Scientist: The surface this antibody Fv covers is a patch of helices and loops on a Zn-dependent hydroxyacylglutathione hydrolase from Paenibacillus.

The target sequence is MTAREMHAQEVAMKAIDREELFILDVRNPSDFEEWKIEGRNFQLLNIPYFDLIDGVEEILDQIPSELEVLVVCAKEGSSIMVADMLAEQGRSVAYLKGGMKAGANILYR

The starting design is VH: QVQLKQSGPGLVQPSQSLSITCTVSGFSLTDYIVHWVRQSPGKGLEWLGLIYPKGRTSYSPAFISRLSISEDNSKSQVFFKMNSLQADDTAIYFCARWNQEDFPGGLDYWGQGTSVTVSS VL: DIVMTQSQKFMSTTVGDRVSITCKASQNIGNNLAWYQQKPGQSPKLLIYSASSRHTGVPDRFTGSGSGTDFTLTISNMQSEDLADYFCQQSYQFPSITFGGGTKLEIK

Computed backbone of the complex, before any changes:
Amino acid sequence: MTAREMHAQEVAMKAIDREELFILDVRNPSDFEEWKIEGRNFQLLNIPYFDLIDGVEEILDQIPSELEVLVVCAKEGSSIMVADMLAEQGRSVAYLKGGMKAGANILYR
Amino acid sequence: QVQLKQSGPGLVQPSQSLSITCTVSGFSLTDYIVHWVRQSPGKGLEWLGLIYPKGRTSYSPAFISRLSISEDNSKSQVFFKMNSLQADDTAIYFCARWNQEDFPGGLDYWGQGTSVTVSS
Amino acid sequence: DIVMTQSQKFMSTTVGDRVSITCKASQNIGNNLAWYQQKPGQSPKLLIYSASSRHTGVPDRFTGSGSGTDFTLTISNMQSEDLADYFCQQSYQFPSITFGGGTKLEIK
Repeated sequence: MTAREMHAQEVAMKAIDREELFILDVRNPSDFEEWKIEGRNFQLLNIPYFDLIDGVEEILDQIPSELEVLVVCAKEGSSIMVADMLAEQGRSVAYLKGGMKAGANILYR
Repeated sequence: QVQLKQSGPGLVQPSQSLSITCTVSGFSLTDYIVHWVRQSPGKGLEWLGLIYPKGRTSYSPAFISRLSISEDNSKSQVFFKMNSLQADDTAIYFCARWNQEDFPGGLDYWGQGTSVTVSS
Repeated sequence: DIVMTQSQKFMSTTVGDRVSITCKASQNIGNNLAWYQQKPGQSPKLLIYSASSRHTGVPDRFTGSGSGTDFTLTISNMQSEDLADYFCQQSYQFPSITFGGGTKLEIK
């Protein structure tokens, strides 16, 4: 299985519509602390990509199996890698097209 | 601004140890992987190893028996130590920052290099 | 280990020319390839990441192309400041990364 692409407009609409979404942010801790995607019914988890290079098996118990998981990084490289790992573990997964940098115009705040 | 500044000796005797300190500024060692790479006329650029945030390391199999990388985040320093140097270890040694988030797969900032000559 | 081969160690060129530098991986690495420029006495500088994306500030006359095993760095409208050594690097087997042997551009 491979992860699907999600665009910032879809994320913004999910936030407006108060949909549930689980966001795995794989950016470094300083970037996550500075700003992050938020929504009333969104769940956020920061696990930097460098903790996941050897796989995602050890963190699967923190990842819900009944929600779509959106993986984000600054651009796309790390998020696609981690999203594909999660998809191989049976999760419903997407990655944010263009990452946090491309999505900032719509999602910041 | 991002900088990696290297220190260490230029001339080392055979069988001695090499120690290089890479002092970083403009970023935190809690956010970025730092690689060590050397460059010699005979072998070109060779990857030696790296240190992750939180101090975990990975070493090239060719160097793992004699290479140690560590860090002191409070001083913004990465330490490189290689034992049992021989003549073919003569090279320029670099530390370099891995920036997967902005430039996937790239080493975006390099230290100035430490030229090391191994001779008796 | 993935071996990165730059078969052209030296290339002669002139200002204004189009130059293509090749890099071959010993196995499929997807787009996990970077290019570096190194001038005498200097550290390498990142030019291209992800096979075809330019690093910040790199002029658009530098173009990376290819995927899989065969990669090319093309310099259009060669400038005198482009005379340097050029290295490719794979990241497919991260944390293990390997570099090509380099290609040195020289004036004819």

With each chain numbered sequentially, not by an antibody scheme, what meets what?

Colleague: The structures and binding effects here are all computed, and none is measured. The target's Tyr49, Phe50 and Ile53 form a hydrophobic patch, met by VH Gln100, Ile33, Pro53 and Tyr52 and by VL Phe94. Around it, VH Asp31 engages the target's Asn28 and Ser30, while VH Lys54, Arg56 and Asp102 form salt bridges with its Asp51, Asp54 and Lys101. VL Tyr49 hydrogen-bonds to its Lys75.

Scientist: VH Gln100, in CDR-H3, lies against the target's Tyr49. What happens with arginine in place of Gln100?

Colleague: Predicted affinity is much lower, and no reliable binding pose emerges. The longer, positive side chain may be hard to accommodate there. The starting design remains the working design.

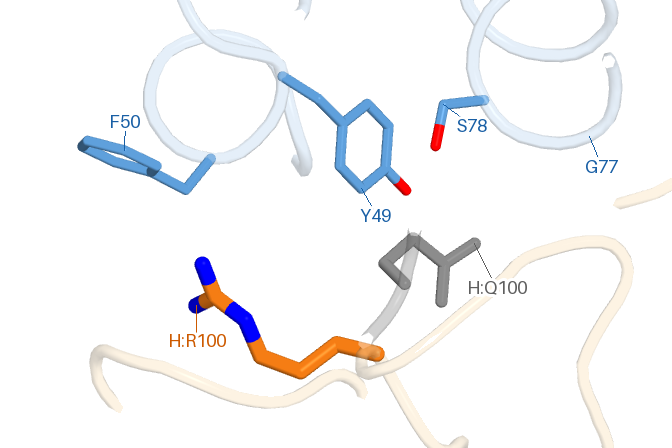
Arginine in place of VH Gln100 near target Tyr49, Phe50, Gly77 and Ser78, with the old side chain gray, the new one orange and target residues blue. Each close-up shows one of several predicted models, with close polar atoms joined by dashes; the text follows the consensus of the predictions, so the two can differ.

Scientist: In CDR-H1, VH Asp31 touches the target's Asn28 and hydrogen-bonds to the side chain and backbone of its Ser30. What about threonine there?

Colleague: That design underperforms badly in silico, and its placement is uncertain. A hydroxyl probably cannot reproduce the carboxylate's hydrogen bonds.

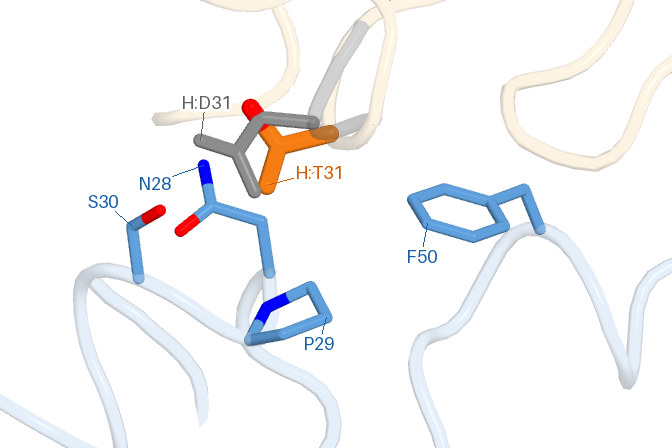
Threonine in place of VH Asp31, laid onto the earlier pose, with target Asn28, Pro29, Ser30 and Phe50.

Scientist: And glycine in place of VH Asp31, the same partner of target Asn28 and Ser30?

Colleague: Again predicted affinity is far lower, with no dependable pose. Glycine has no side chain to accept hydrogen bonds, and it may also loosen the loop.

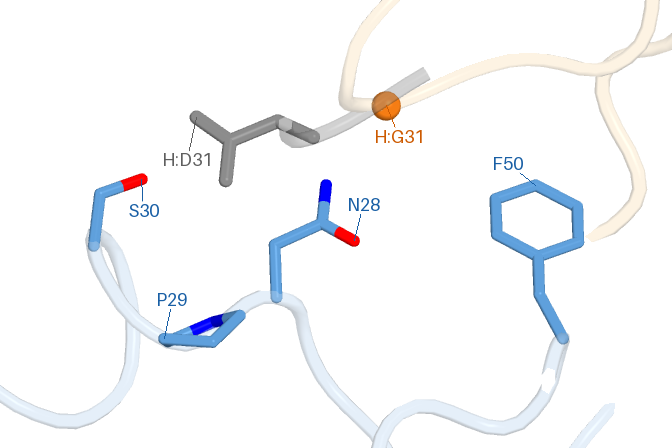
Glycine in place of VH Asp31, with target Asn28, Pro29, Ser30 and Phe50.

Scientist: VH Glu101 in CDR-H3 sits near a like charge, the target's Asp31. What does aspartate in its place do?

Colleague: Predicted affinity is essentially unchanged. The shorter acid is still close to that charge, so any repulsion presumably persists. VH Asp102 gains contact with target Lys75, and VH Phe103 with target Gly77, without net benefit. Glutamate stays.

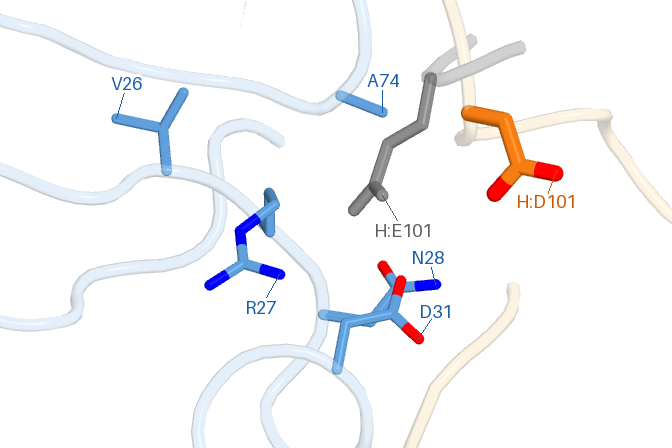
Aspartate in place of VH Glu101, with target Val26, Arg27, Asn28, Asp31 and Ala74.

Scientist: VH Tyr52 in CDR-H2 rests on the target's Ile53. How does histidine fare in its place?

Colleague: It underperforms by a wide margin in silico and yields no trustworthy pose. A smaller, more polar ring is likely a poorer partner for isoleucine.

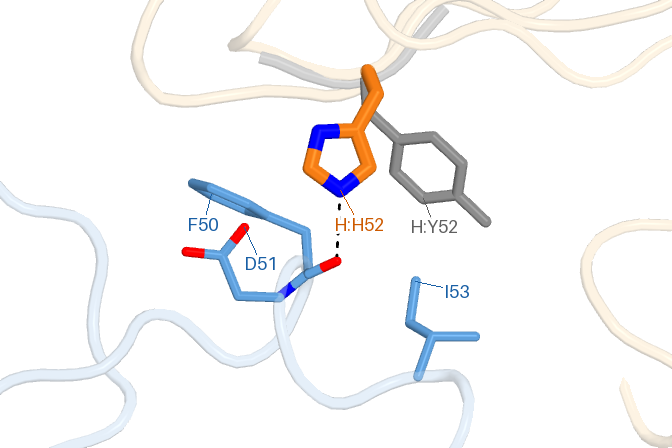
Histidine in place of VH Tyr52, with target Phe50, Asp51 and Ile53.

Scientist: VH Trp98, at the base of CDR-H3, only grazes the target's Tyr49. What about arginine in place of Trp98?

Colleague: Predicted affinity is higher, and this becomes the working design. Arginine also just grazes that tyrosine, but VH Glu101 gains a backbone-to-backbone hydrogen bond with target Lys75, and VH Phe103 settles against target Ile53. The benefit thus seems indirect, perhaps through the way the loop is held.

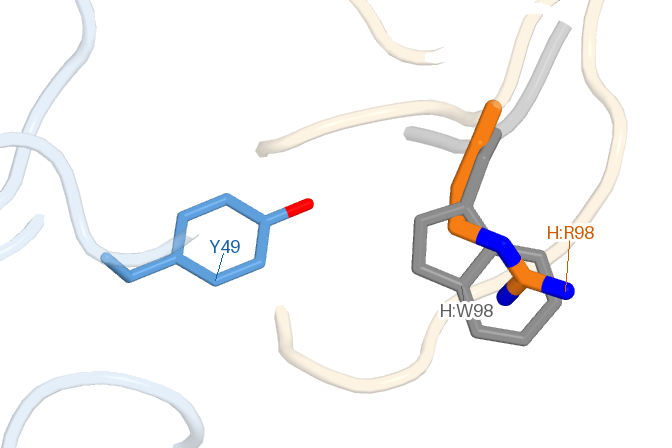
Arginine in place of VH Trp98, with target Tyr49.

Scientist: On that background, suppose asparagine stands in place of VH Tyr52, the ring against target Ile53?

Colleague: Predicted affinity is far lower, and the complex cannot be placed with confidence. Taken with histidine, this suggests the position needs a large, mostly nonpolar surface.

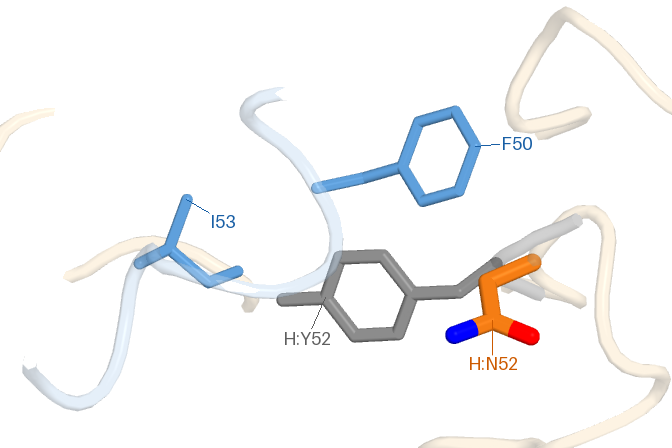
Asparagine in place of VH Tyr52, with target Phe50 and Ile53.

Scientist: VH Arg98 makes only glancing contact with target Tyr49. What does asparagine do there?

Colleague: The design heavily underperforms the working design in silico, with no convincing pose. So slight a contact does not explain that. Tryptophan and arginine are both large, and the loop may need that bulk for support.

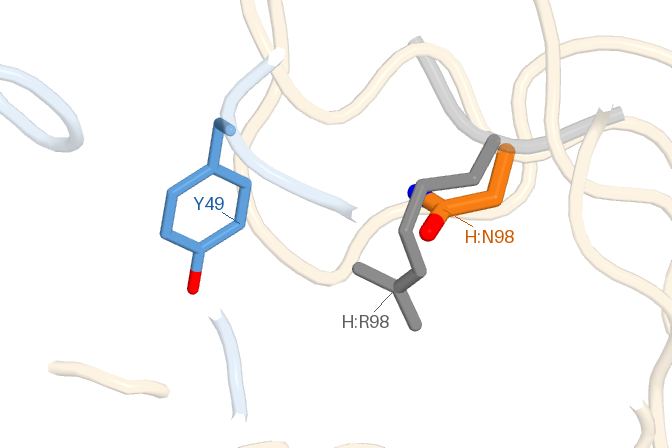
Asparagine in place of VH Arg98, with target Tyr49.

Scientist: VL Phe94 in CDR-L3 also leans on the target's Ile53. What about leucine in place of Phe94?

Colleague: Predicted affinity is much lower. Leucine keeps no consistent contact with the target, and VH Tyr52 and Phe103 both lose target Ile53, though VH Phe103 picks up target Gly77. The VL ring appears to organize a whole aromatic cluster around that isoleucine.

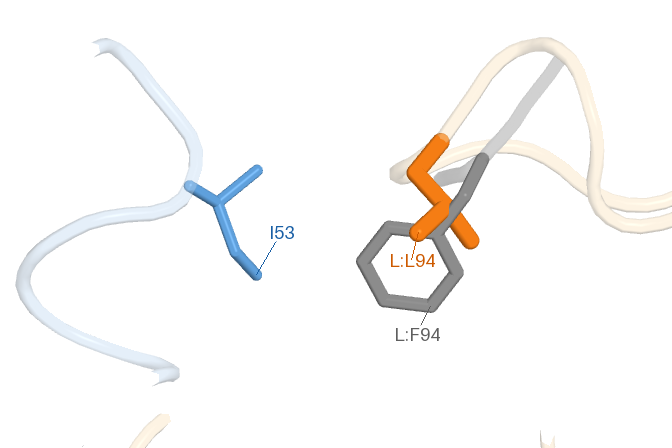
Leucine in place of VL Phe94, with target Ile53.

Scientist: What about serine in place of VH Asp31, which touches target Asn28 and hydrogen-bonds to target Ser30?

Colleague: In silico it underperforms severely, leaving the binding mode unresolved. As with threonine, a small neutral hydroxyl seems no replacement for the carboxylate.

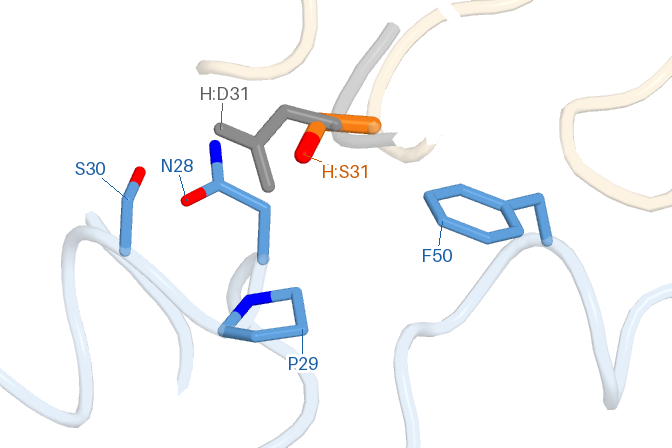
Serine in place of VH Asp31, with target Asn28, Pro29, Ser30 and Phe50.

Scientist: Next door, VH Thr30 just brushes the target's Pro29 and Phe50. And with serine in its place?

Colleague: Predicted affinity is about level. Serine brushes the same residues, so threonine's methyl group probably contributes little. VH Phe103 loses its contact with target Ile53 at no evident cost. The working design keeps threonine.

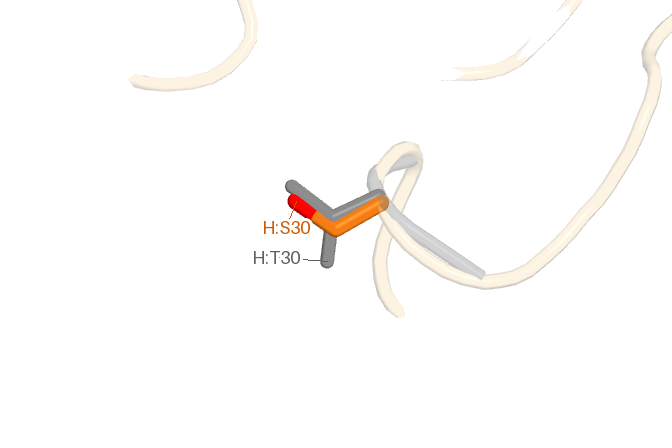
Serine in place of VH Thr30, with no target residue close enough to be drawn.

Scientist: VH Phe103 in CDR-H3 nestles among the target's Tyr49, Ile53, Ser78 and Met81. What does tyrosine do there?

Colleague: It underperforms in silico. The ring keeps target Tyr49, Ser78 and Met81 but trades Ile53 for Gly77. The added hydroxyl may fit poorly in this largely nonpolar site and nudge the ring aside.

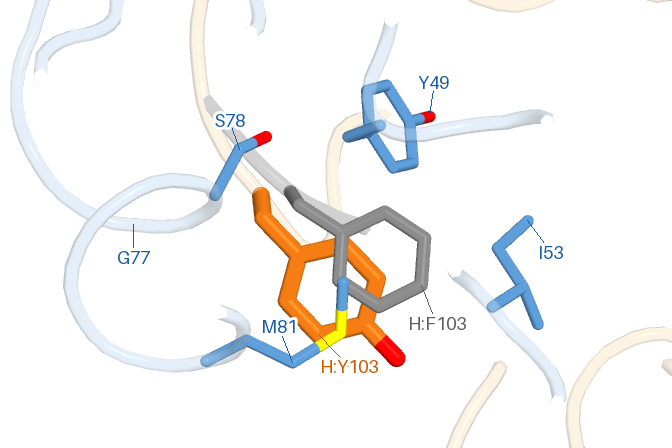
Tyrosine in place of VH Phe103, with target Tyr49, Ile53, Gly77, Ser78 and Met81.

Scientist: In the working design, VH Gln100 contacts target Asn28 and Tyr49. What about aspartate in place of Gln100?

Colleague: This one outperforms in silico and is carried forward alongside VH Arg98. Aspartate gives up the packing on target Tyr49 and hydrogen-bonds to target Asn28. That bond apparently outweighs the like charge of target Asp31 nearby. Given the arginine result, a short acceptor seems to suit this spot better than a long cation.

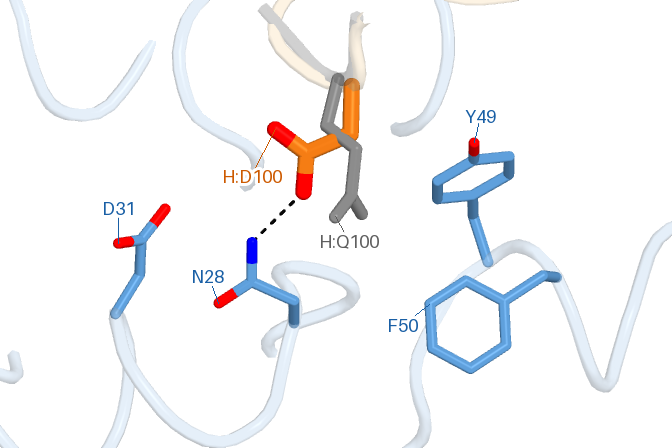
Aspartate in place of VH Gln100, with target Asn28, Asp31, Tyr49 and Phe50.

Scientist: What happens with isoleucine in place of VL Phe94, the ring on target Ile53?

Colleague: Predicted affinity is sharply lower. The new side chain scarcely reaches target Ile53. As with leucine, being hydrophobic seems insufficient without the ring's reach and flat face.

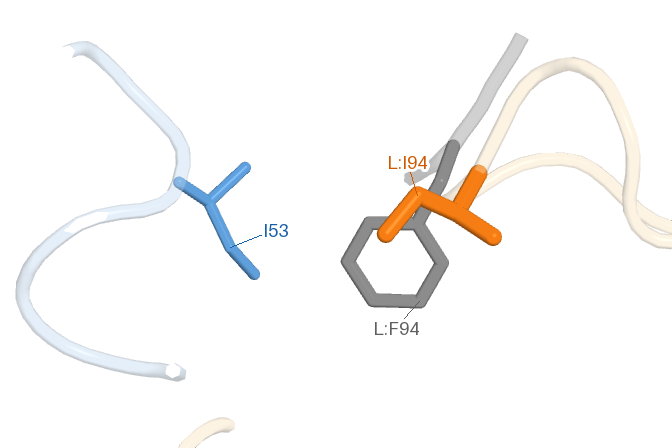
Isoleucine in place of VL Phe94, with target Ile53.

Scientist: VH Asp31 now lies against both target Asn28 and Ser30, still hydrogen-bonded to the serine. How does glutamine do in its place?

Colleague: It greatly underperforms in silico, and no credible pose appears. Glutamine can form hydrogen bonds, but it is longer and neutral. With threonine, glycine and serine faring similarly, the site appears to need aspartate's particular length and charge.

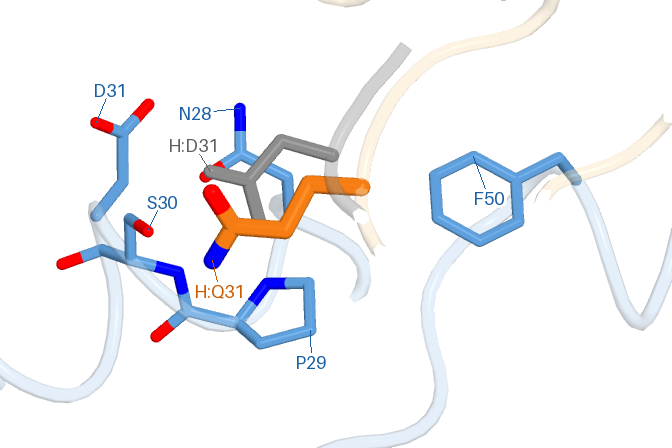
Glutamine in place of VH Asp31, laid onto the earlier pose, with target Asn28, Pro29, Ser30, Asp31 and Phe50.

Scientist: With VH Asp100 present, VH Phe103 still sits among target Tyr49, Ile53, Ser78 and Met81. What does tyrosine in place of Phe103 do now?

Colleague: This time predicted affinity is far lower. The binder shifts, and tyrosine makes only faint contact with target Lys75. VH Lys54 loses its salt bridge to target Asp51. VH Asp100 leaves target Asn28 and Asp31, and its backbone bonds to target Ser78, while VH Glu101 meets target Arg27 and the backbone of Asn28. Those new contacts apparently cannot make up for the ring leaving its site.

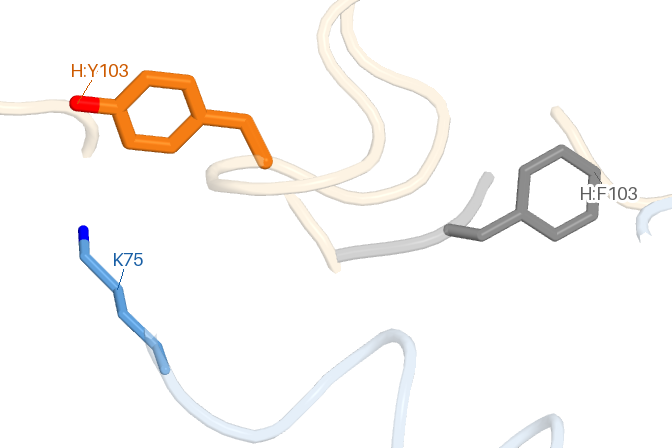
Tyrosine in place of VH Phe103, with the old binder laid onto the new pose and target Lys75 drawn.

Scientist: What about arginine in place of VH Thr30, which hardly meets target Pro29 and Phe50?

Colleague: Predicted affinity is higher, so arginine joins the working design. It hydrogen-bonds to target Ser30 and forms a salt bridge with target Glu33. Its length and charge probably let it use partners beyond the reach of threonine or serine.

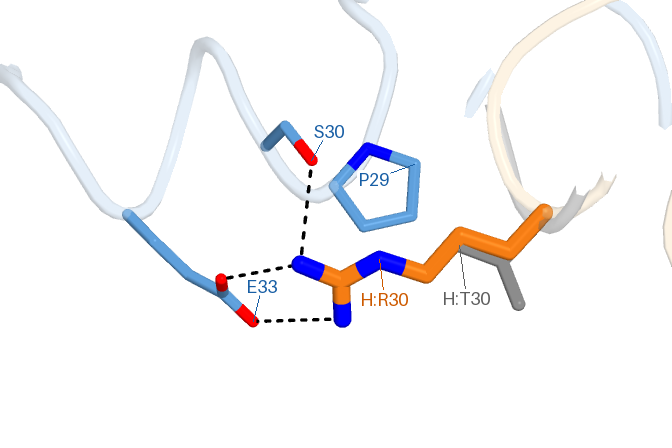
Arginine in place of VH Thr30, with target Pro29, Ser30 and Glu33.

Scientist: VH Pro53 in CDR-H2 sits against the target's Phe50. And with aspartate in its place?

Colleague: The design underperforms markedly in silico, with no well-defined pose. It probably puts a charge against a nonpolar ring and removes proline's restraint on the loop. Proline stays.

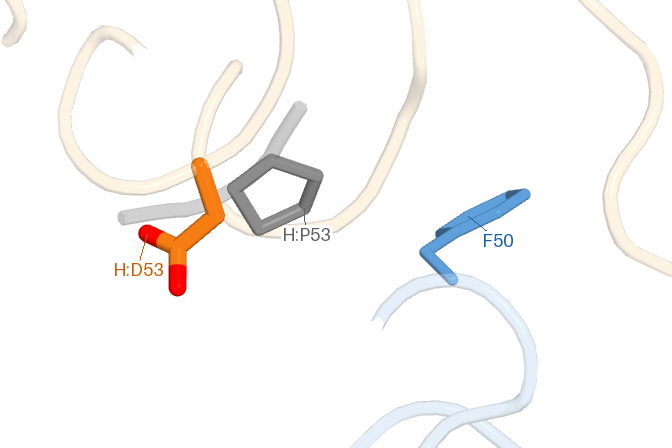
Aspartate in place of VH Pro53, with target Phe50.

Scientist: Which design comes out best overall?

Colleague: The one with arginine in place of Thr30, arginine in place of Trp98 and aspartate in place of Gln100, all in VH. Its predicted affinity is far higher than the starting design's, and its interface is modelled with confidence.

Its sequence is VH: QVQLKQSGPGLVQPSQSLSITCTVSGFSLRDYIVHWVRQSPGKGLEWLGLIYPKGRTSYSPAFISRLSISEDNSKSQVFFKMNSLQADDTAIYFCARRNDEDFPGGLDYWGQGTSVTVSS VL: DIVMTQSQKFMSTTVGDRVSITCKASQNIGNNLAWYQQKPGQSPKLLIYSASSRHTGVPDRFTGSGSGTDFTLTISNMQSEDLADYFCQQSYQFPSITFGGGTKLEIK

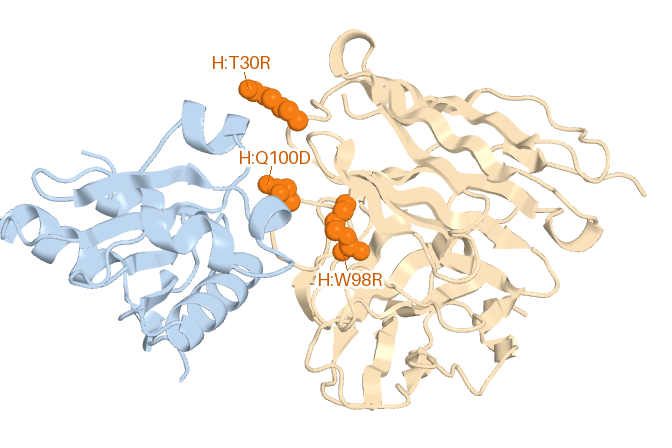
The whole final complex, with the target pale blue, the binder pale orange and the side chains that differ from the start as orange spheres.

Scientist: So what does this target want from a binder?

Colleague: The predictions favor closely fitted rings over its hydrophobic patch: phenylalanine at VH 103 and VL 94, and proline at VH 53 against target Phe50. They also favor tyrosine at VH 52, although it is not among the main final contacts.

At the polar rim, they favor aspartate at VH 31 for target Ser30, aspartate at VH 100 for target Asn28, and arginine at VH 30 for target Glu33. Arginine at VH 98 seems to support CDR-H3, and either acid serves at VH 101. VH Ile33, Lys54 and Arg56 and VL Tyr49 keep their contacts, but no substitution tests them.

The predictions argue against replacing VH Asp31, shrinking the side chains at VH 52 or VL 94, or adding a hydroxyl to VH Phe103. They likewise disfavor asparagine at VH 98, arginine at VH 100 and an acid at VH 53.